Antibody variants against a MarR family transcriptional regulator

How does an antibody cover a surface where oily side chains sit among hydroxyls, amides and positive charges? Burying the nonpolar groups is generally favorable, but each polar group buried with them gives up water and needs a partner in return. That is the problem posed by this largely helical site on a MarR family transcriptional regulator.

Here is the target: MDKKALLFEMIRKRSEKSFSDGGDGFVFASMLSFDVGLNSRIVKRMLDSAVRTGLLEKVDRGIGREHKYRVTQQFTQLIH

And here is the starting antibody Fv: VH: QVQLVQSGAEVKKPGASVKVSCKAFGYDITYAYQHWVRQAPGQGLEWVGWILAHIHMIRYAQKFQGRVTMTRDTSISTAYMELSRLRSDDTAVYYCARVVDIHIGAFDSWGQGTMVTVSS VL: DIQMTQSPSSVSASVGDRVTIACQASQYSSSPVNWYQQRPGKAPQLLIYATSNLESGVPSRFSGSGSGTDFTLTINSLQPEDFATYYCQQQDYGRFTFGGGTKLEIK

The predicted pose of the binder on its target:
């Protein structure tokens, strides 16, 4: 599986697990970077592109704090 | 500035296939939904499908499932639609169009259209 | 799939008139509705996106509104260049549907 495909599979799995555990679905970019073995700048760029296409949403946590991402309802709808 | 430029008109016989191209300028087709929409003479707009490269996703209208194939070559910024087993009611202008955000789902840029005529 | 029913299918009006075009979805979707203008022999052009937002360069005489299953496009002071066919459109679950179109003729 190429690393881009793995990235979106991993955020989907982690977001859904978070929701099922009663969480808010958000996942840190650093955790996803570790999952797929890509540097954080590349991962952040790919995740930000998916925010632009309506598949993810992002929380900006302010200066010096890492961003979090989760799947949108639109992404969930597309895979079903 | 965004621009979509399509291949030229095609005349085909029933049973043949057609492949239409759409070259994109001013954006990276990897990160946008590349759509095809057709319009038979004197008729309304009909959605055919889309392809999204960055997550390897495709969606076809049910009417075209099994007859349409959408592909792209991001290295030359070009999307393709191939329609097989053509019949006379496939005669239409075929447009490529772009959507950025799937939730809004607006076609914010359109190609000039490609006339495909299917006649015996 | 969601069916989009436009009314009227055609309308004749005079320059300066107010014209309202309706679009009804067959079932509820959380997605907004978009509107397109198509002049004869030309590709469609985006007019209104996300129900009520004017696309860049679109005159302020155009407006969109609606919610639920009922949406409208209004032209408040019809101009000669507004002679065209208008389409509504919505996506739901990644599937895209157009209304049947409304042909606006200038009397």
């Amino acid at each position: 599986m190429d690393k881009k495909a793995l990235l979106f599979e991993m955020i989907r799995k982690r977001s859904e697990k978070s929701f099922s555990d009663g969480g808010d679905g958000f996942v840190f970019a650093s955790m996803l970077s570790f999952d797929v073995g890509l540097n954080s700048r590349i991962v952040k760029r790919m995740l930000d592109s998916a925010v632009r296409t309506g598949l993810l949403e992002k929380v900006d946590r302010g200066i010096g704090r890492e961003h979090k991402y989760r799947v949108t309802q639109q992404f969930t709808q597309l895979i079903h | 500035q965004v621009q979509l430029v399509q291949s030229g008109a095609e005349v085909k016989k029933p049973g043949a296939s057609v492949k239409v191209s759409c070259k994109a300028f001013g954006y990276d087709i990897t990160y946008a939904y590349q759509h095809w929409v057709r319009q038979a003479p004197g008729q309304g707009l009909e959605w055919v499908g889309w392809i999204l490269a960055h997550i390897h996703m495709i969606r076809y209208a049910q009417k075209f499932q099994g007859r349409v194939t959408m592909t792209r070559d991001t290295s030359i910024s070009t999307a393709y639609m191939e329609l097989s087993r053509l019949r006379s009611d496939d005669t239409a202008v075929y447009y490529c169009a772009r959507v950025v955000d799937i939730h809004i789902g607006a076609f914010d840029s359109w190609g000039q259209g490609t006339m495909v005529t299917v006649s015996s | 799939d969601i069916q989009m029913t436009q009314s009227p299918s055609s309308v004749s009006a005079s320059v300066g008139d107010r014209v309202t075009i309706a679009c009804q979805a067959s079932q509820y979707s959380s997605s907004p509705v978009n509107w397109y203008q198509q002049r004869p022999g030309k590709a469609p052009q985006l007019l209104i996106y996300a129900t009520s937002n004017l696309e860049s360069g679109v005159p302020s005489r155009f407006s969109g509104s609606g919610s639920g299953t009922d949406f409208t496009l209004t032209i408040n002071s019809l101009q000669p260049e507004d002679f065209a066919t208008y389409y509504c459109q919505q996506q739901d679950y990644g599937r895209f549907t157009f209304g049947g179109g409304t042909k606006l003729e200038i009397k």

Antibody residues carry H: or L: for the heavy or light chain, and target residues have no prefix. Numbering is sequential along each chain and follows no antibody scheme. Every structure and binding effect here is computed, and none is measured. We compare each candidate with the template, meaning the best design so far.

We begin in CDR-H1 with H:Y31D, replacing a tyrosine that rests against S49 on a target helix. The mutation is predicted to stabilize the complex, and it enters the template. The aspartate hydrogen bonds to S49 and forms a salt bridge with R52. A carboxylate probably suits this spot better than a ring because it can satisfy both the hydroxyl and the nearby positive charge.

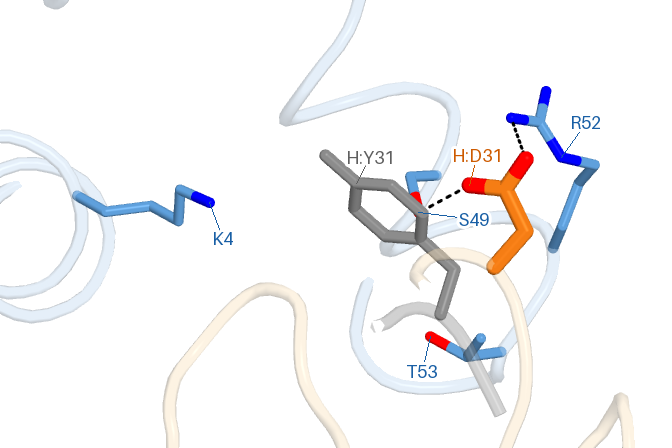
H:Y31D is shown with the old side chain in gray, the new one in orange, and target residues K4, S49, R52 and T53 in blue. The close-ups each come from a single predicted structure, whose polar contacts are dashed; the text follows the consensus of the predictions, so the two can differ.

In CDR-L3, L:Y93D makes the same exchange at a tyrosine lying against Q77. Here the prediction is a destabilized complex, so the tyrosine stays. The aspartate only grazes Q77 and L78. The heavy chain's contacts shift too: H:H54 gains F8 but loses A50 and its hydrogen bond to T53, while H:I55 leaves L55. The cost may come from a charge with no partner, from the lost packing, or from both.

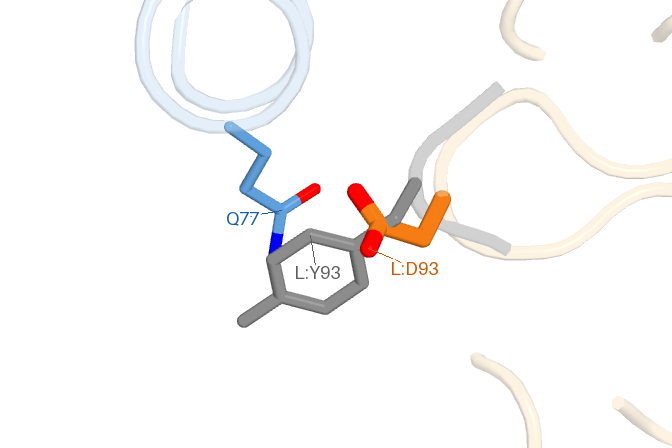
L:Y93D is shown beside target residue Q77.

Now consider H:H54L in CDR-H2. The histidine touches A50 and hydrogen bonds to T53, while its backbone bonds to K4. Leucine is predicted to stabilize the complex and is carried forward. It settles against F8, S49 and A50, with neither hydrogen bond retained. The likely lesson is that this patch rewards nonpolar contact, especially with the F8 ring, more than it rewards those polar links.

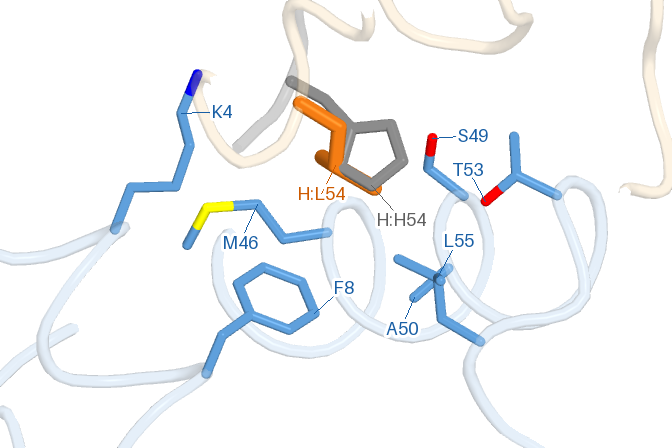
H:H54L appears among target residues K4, F8, S49, A50 and T53.

In CDR-H3, H:H103R replaces a histidine that both leans on Q74 and hydrogen bonds to it. The modelled complex is stabilized, and arginine joins the template. Its longer side chain lies along G54, T72 and Q74. Meanwhile L:Q91 takes over hydrogen bonding to Q74, and H:I102 gives up contact with G54. No salt bridge appears, so the benefit plausibly comes from reach and the rearranged contacts.

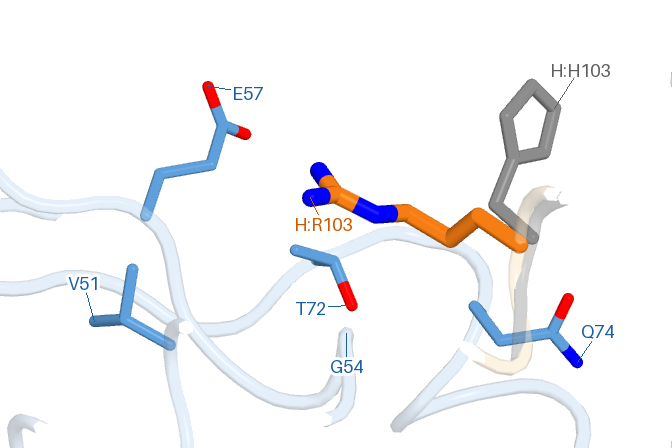
H:H103R is drawn with target residues V51, G54, E57, T72 and Q74.

With H:L54K, we exchange the leucine that sits against F8, S49 and A50. This is predicted to destabilize the complex severely, and we keep leucine. Lysine still touches F8 and A50, adds T53 and hydrogen bonds to S49, although the backbone of H:T30 loses its own bond to S49. These contacts look respectable, but they probably cannot repay the cost of stripping water from a charge in a largely nonpolar patch.

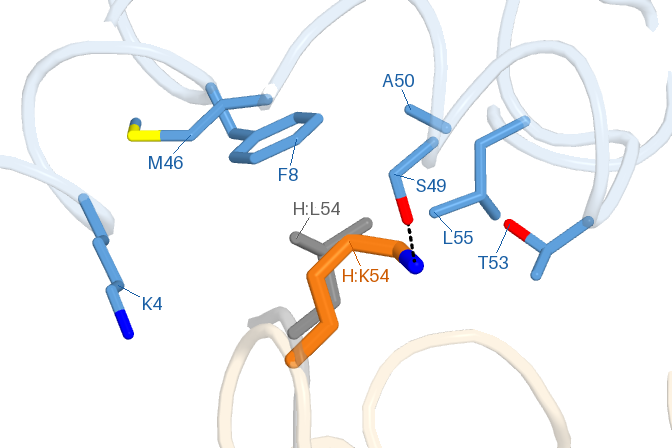
H:L54K is shown with target residues F8, S49, A50 and T53.

Back on the light chain, L:Y93R puts arginine where tyrosine meets Q77. Predicted stability is essentially unchanged, and so is the template. Arginine lies against Q77 as well, which suggests that this contact does not require a ring.

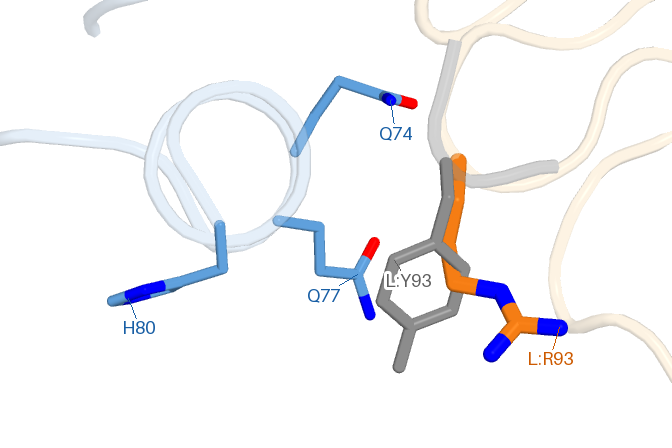
L:Y93R appears near target residues Q74, Q77 and H80.

H:H56D changes a CDR-H2 histidine that has no lasting contact with the target. The candidate is predicted to be about as stable as the template and is not adopted. Aspartate finds no steady partner either, so its charge presumably stays in water.

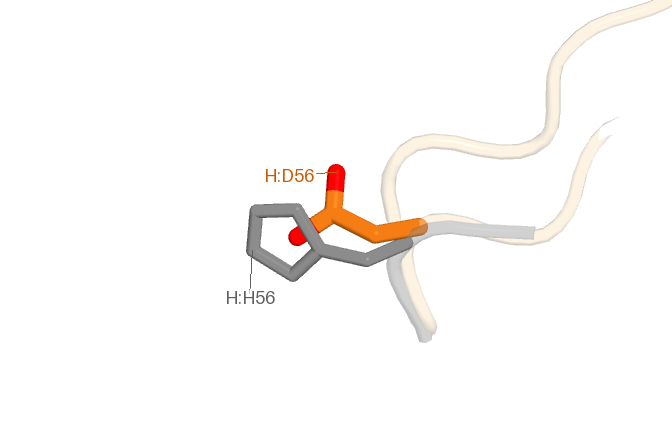
H:H56D is shown with no target residue close enough to draw.

In the same loop, H:A53V enlarges an alanine that just brushes K4. The computed stability hardly moves, and alanine remains. Valine makes no persistent target contact, so its extra nonpolar surface apparently has nothing to cover.

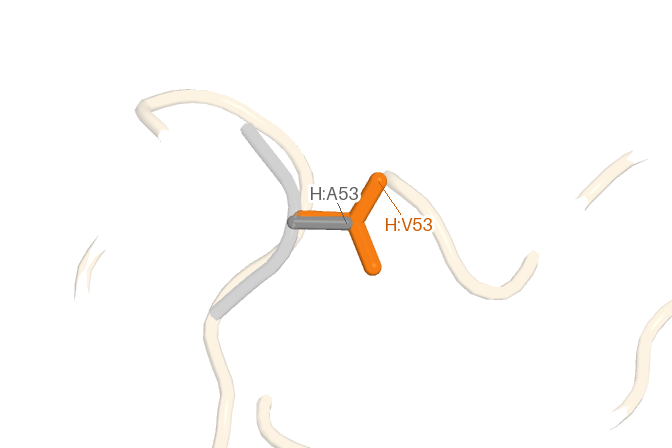
H:A53V appears without target residues, none being within drawing range.

Next, L:Y93L trades the tyrosine on Q77 for a branched aliphatic side chain. It is predicted neither to stabilize nor to destabilize the complex, and we set it aside. Leucine maintains the contact with Q77, apparently serving as well as the larger ring.

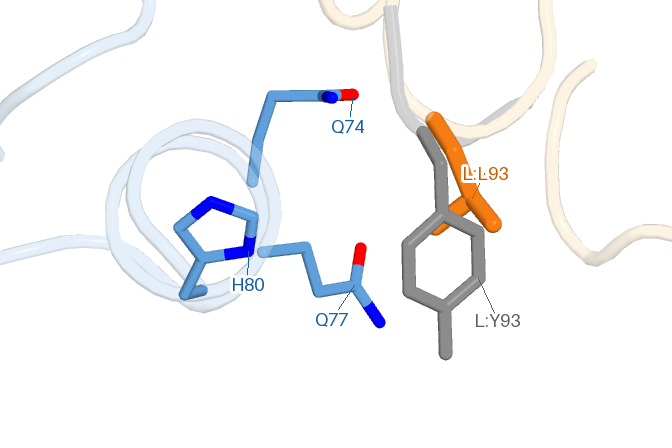
L:Y93L is drawn with target residues Q74, Q77 and H80.

L:Y93F removes only the hydroxyl from that same tyrosine beside Q77. The modelled complex is about equally stable, leaving the template as it is. Phenylalanine still rests on Q77, so the hydroxyl seems to contribute little.

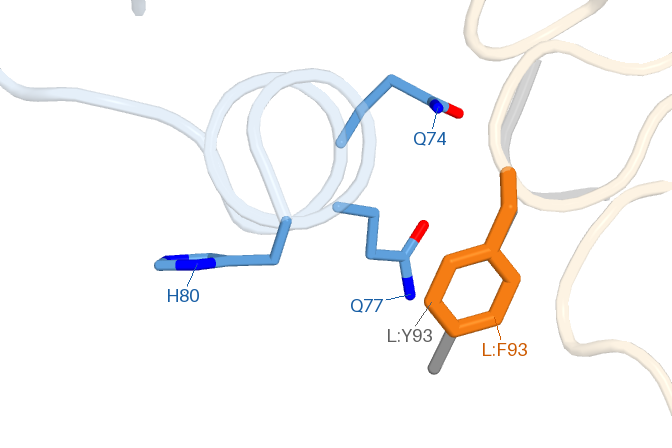
L:Y93F is shown alongside target residues Q74, Q77 and H80.

In CDR-H2, H:R59Y replaces an arginine that hydrogen bonds to the backbone of L78. We see no appreciable change in predicted stability, and arginine is retained. Tyrosine makes a hydrogen bond to the same backbone and also presses against L78. Either donor seems adequate, and the added packing brings no evident gain.

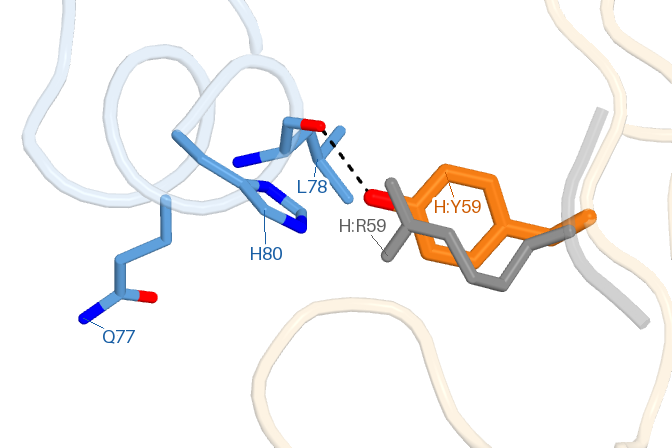
H:R59Y appears with target residues Q77, L78 and H80.

H:A53W places the largest side chain where alanine makes glancing contact with K4. Predicted stability stays about level, and the mutation is not kept. Even tryptophan only skims K4. Together with the valine result, this suggests that the position offers little access to the target.

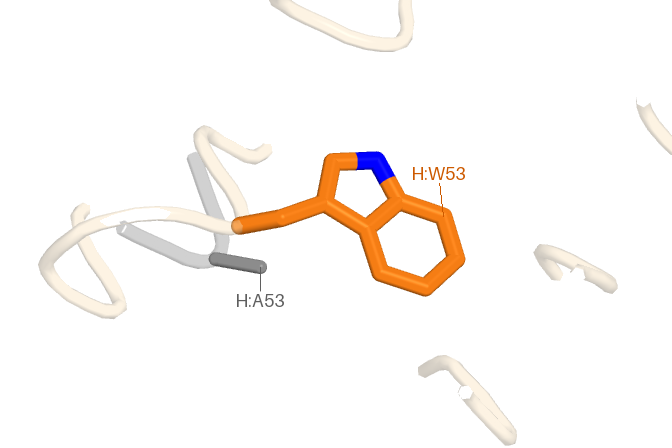
H:A53W is shown with no target residue near enough to include.

Turning to CDR-H1, H:Y33R replaces a tyrosine that lies against T53 and hydrogen bonds to its backbone. A large destabilization is predicted, so tyrosine stays. Arginine makes neither interaction and only faintly contacts L78. Elsewhere, H:L52 gains L55, H:I102 trades L78 for G54 and L55, and L:Q91 loses its bond to Q74. The rigid ring probably supplies packing and a precisely placed hydroxyl together, which a flexible, charged chain cannot reproduce.

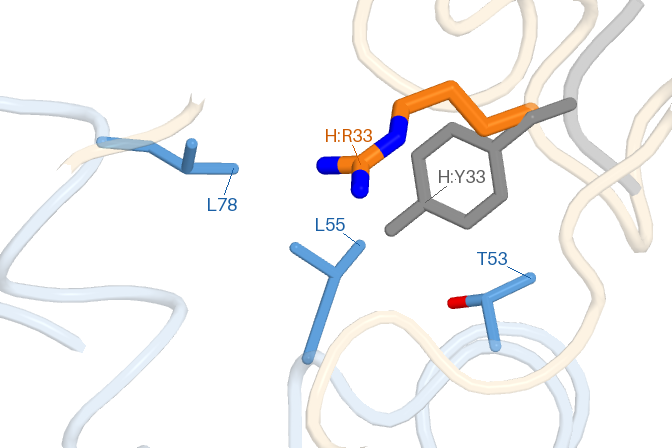
H:Y33R is drawn with target residues T53, L55 and L78.

H:D101L alters a CDR-H3 aspartate that has only marginal contact with R52, T53 and G54. The mutation is predicted to destabilize the complex strongly and is dropped. Leucine is just as loosely engaged with those residues and V51, so its direct contacts do not explain the result. However, H:R103 loses G54 and L:Q91 loses its bond to Q74, while H:L52 gains L55. The aspartate may help shape the loop or complement the charge of R52 from a distance.

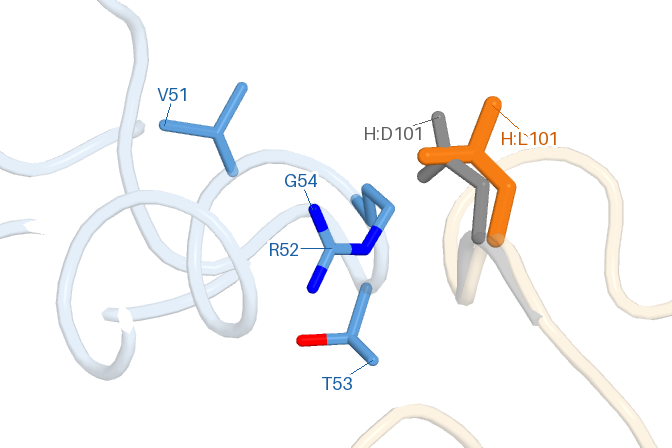
H:D101L appears beside target residues V51, R52, T53 and G54.

Next door, H:I102L swaps isoleucine for its isomer. The isoleucine fits against Q74 and L78, and its backbone hydrogen bonds to the backbone of T53. Leucine is predicted to destabilize the complex, so the template keeps isoleucine. All those contacts survive, which leaves the loss unexplained by them. Perhaps branching next to the backbone gives a closer fit or a steadier loop.

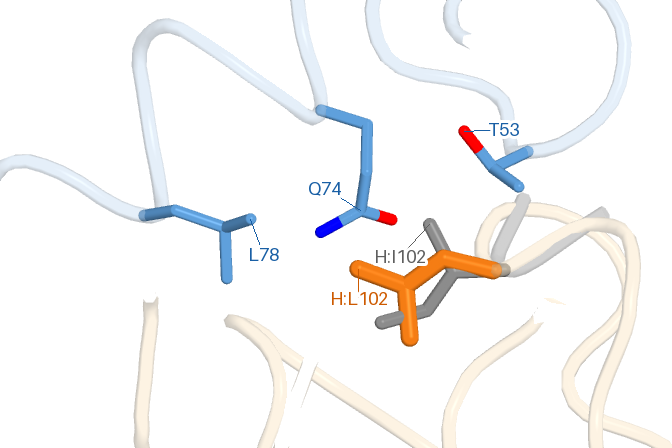
H:I102L is shown with target residues T53, Q74 and L78.

L:Y93N puts a small neutral amide in place of the tyrosine against Q77. The predicted effect on stability is negligible, and tyrosine remains. Asparagine holds the Q77 contact. Since it is close to aspartate in size, the earlier penalty at this position probably reflects negative charge more than lost bulk.

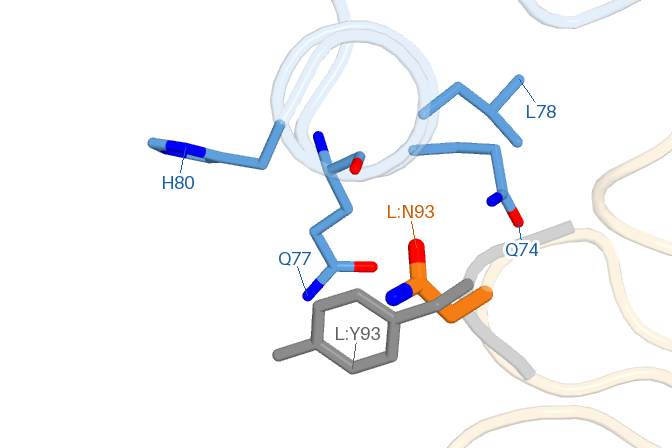
L:Y93N is drawn near target residues Q74, Q77, L78 and H80.

H:I102Y introduces an aromatic ring where isoleucine meets Q74 and L78 and bonds through its backbone to T53. In the prediction, the complex is sharply destabilized, and isoleucine stays. Tyrosine preserves those interactions, adds G54, and hydrogen bonds to the backbones of Q74 and F75. Yet H:M57 loses L78 and L:Q91 loses its bond to Q74. The ring likely wins its contacts by crowding its neighbors, consistent with a position sensitive to shape.

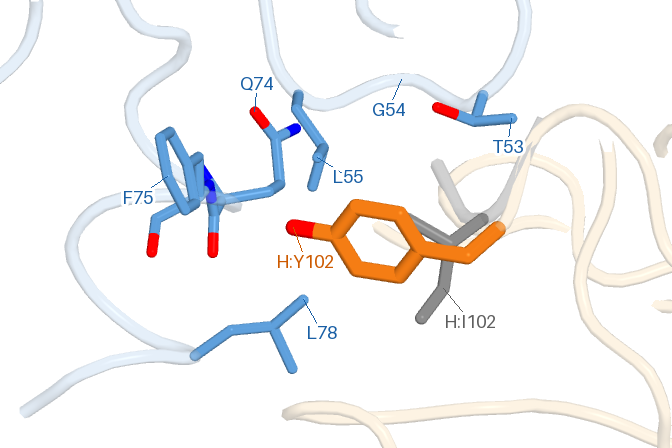
H:I102Y appears among target residues T53, G54, Q74, F75 and L78.

In CDR-H2, H:L54R replaces the leucine nestled against F8, S49 and A50. Arginine is predicted to destabilize the complex greatly and is not adopted. It touches and hydrogen bonds to S49 but abandons F8 and A50. H:T30 loses its backbone bond to S49, and H:I102 exchanges L78 for G54. As with lysine, a long, positively charged side chain seems poorly suited to this nonpolar patch.

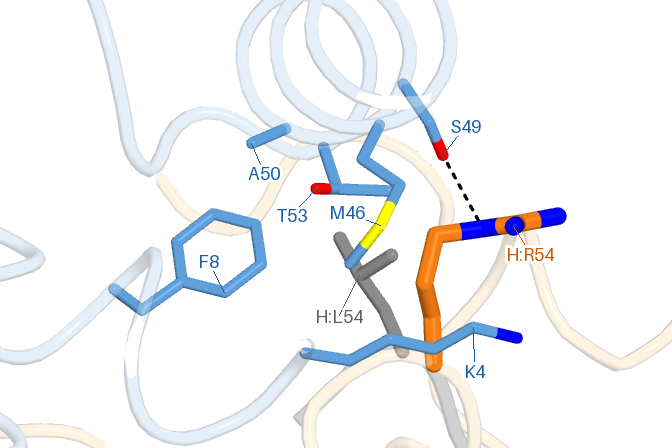
H:L54R is shown with target residues K4, F8, S49, A50 and T53.

The best design of the series is therefore H:Y31D + H:H54L + H:H103R, a combination predicted to stabilize the complex greatly relative to the start, with a confidently modelled interface.

Its sequence is: VH: QVQLVQSGAEVKKPGASVKVSCKAFGYDITDAYQHWVRQAPGQGLEWVGWILALIHMIRYAQKFQGRVTMTRDTSISTAYMELSRLRSDDTAVYYCARVVDIRIGAFDSWGQGTMVTVSS VL: DIQMTQSPSSVSASVGDRVTIACQASQYSSSPVNWYQQRPGKAPQLLIYATSNLESGVPSRFSGSGSGTDFTLTINSLQPEDFATYYCQQQDYGRFTFGGGTKLEIK

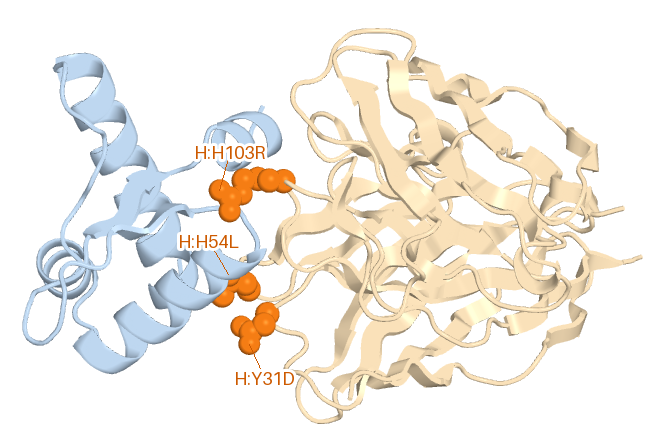
The whole final complex is shown with the target in pale blue, the binder in pale orange, and the side chains that differ from the start as orange spheres.

So what does this target want from a binder? Along the helix bearing S49 to T53, the predictions favor an aspartate at H:31 to pair with S49 and R52, a nonpolar leucine at H:54 to cover A50 and nearby F8, and a tyrosine at H:33 to engage T53 and its backbone. In CDR-H3 they favor aspartate at H:101 despite its sparse contacts, the particular shape of isoleucine at H:102 against Q74 and L78, and the reach of arginine at H:103 across G54, T72 and Q74. The model also places H:I55 on F8 and L55, and H:W50 and H:M57 on L78, although no candidate tests them.

There is more freedom at H:53 and H:56, while H:59 accepts either hydrogen bond donor tried and L:93 accepts varied side chains that maintain contact with Q77. The predictions argue against positive charge at H:54, arginine at H:33, negative charge at L:93, leucine at H:101, and a reshaped or bulkier side chain at H:102, even when the replacement offers new hydrogen bonds.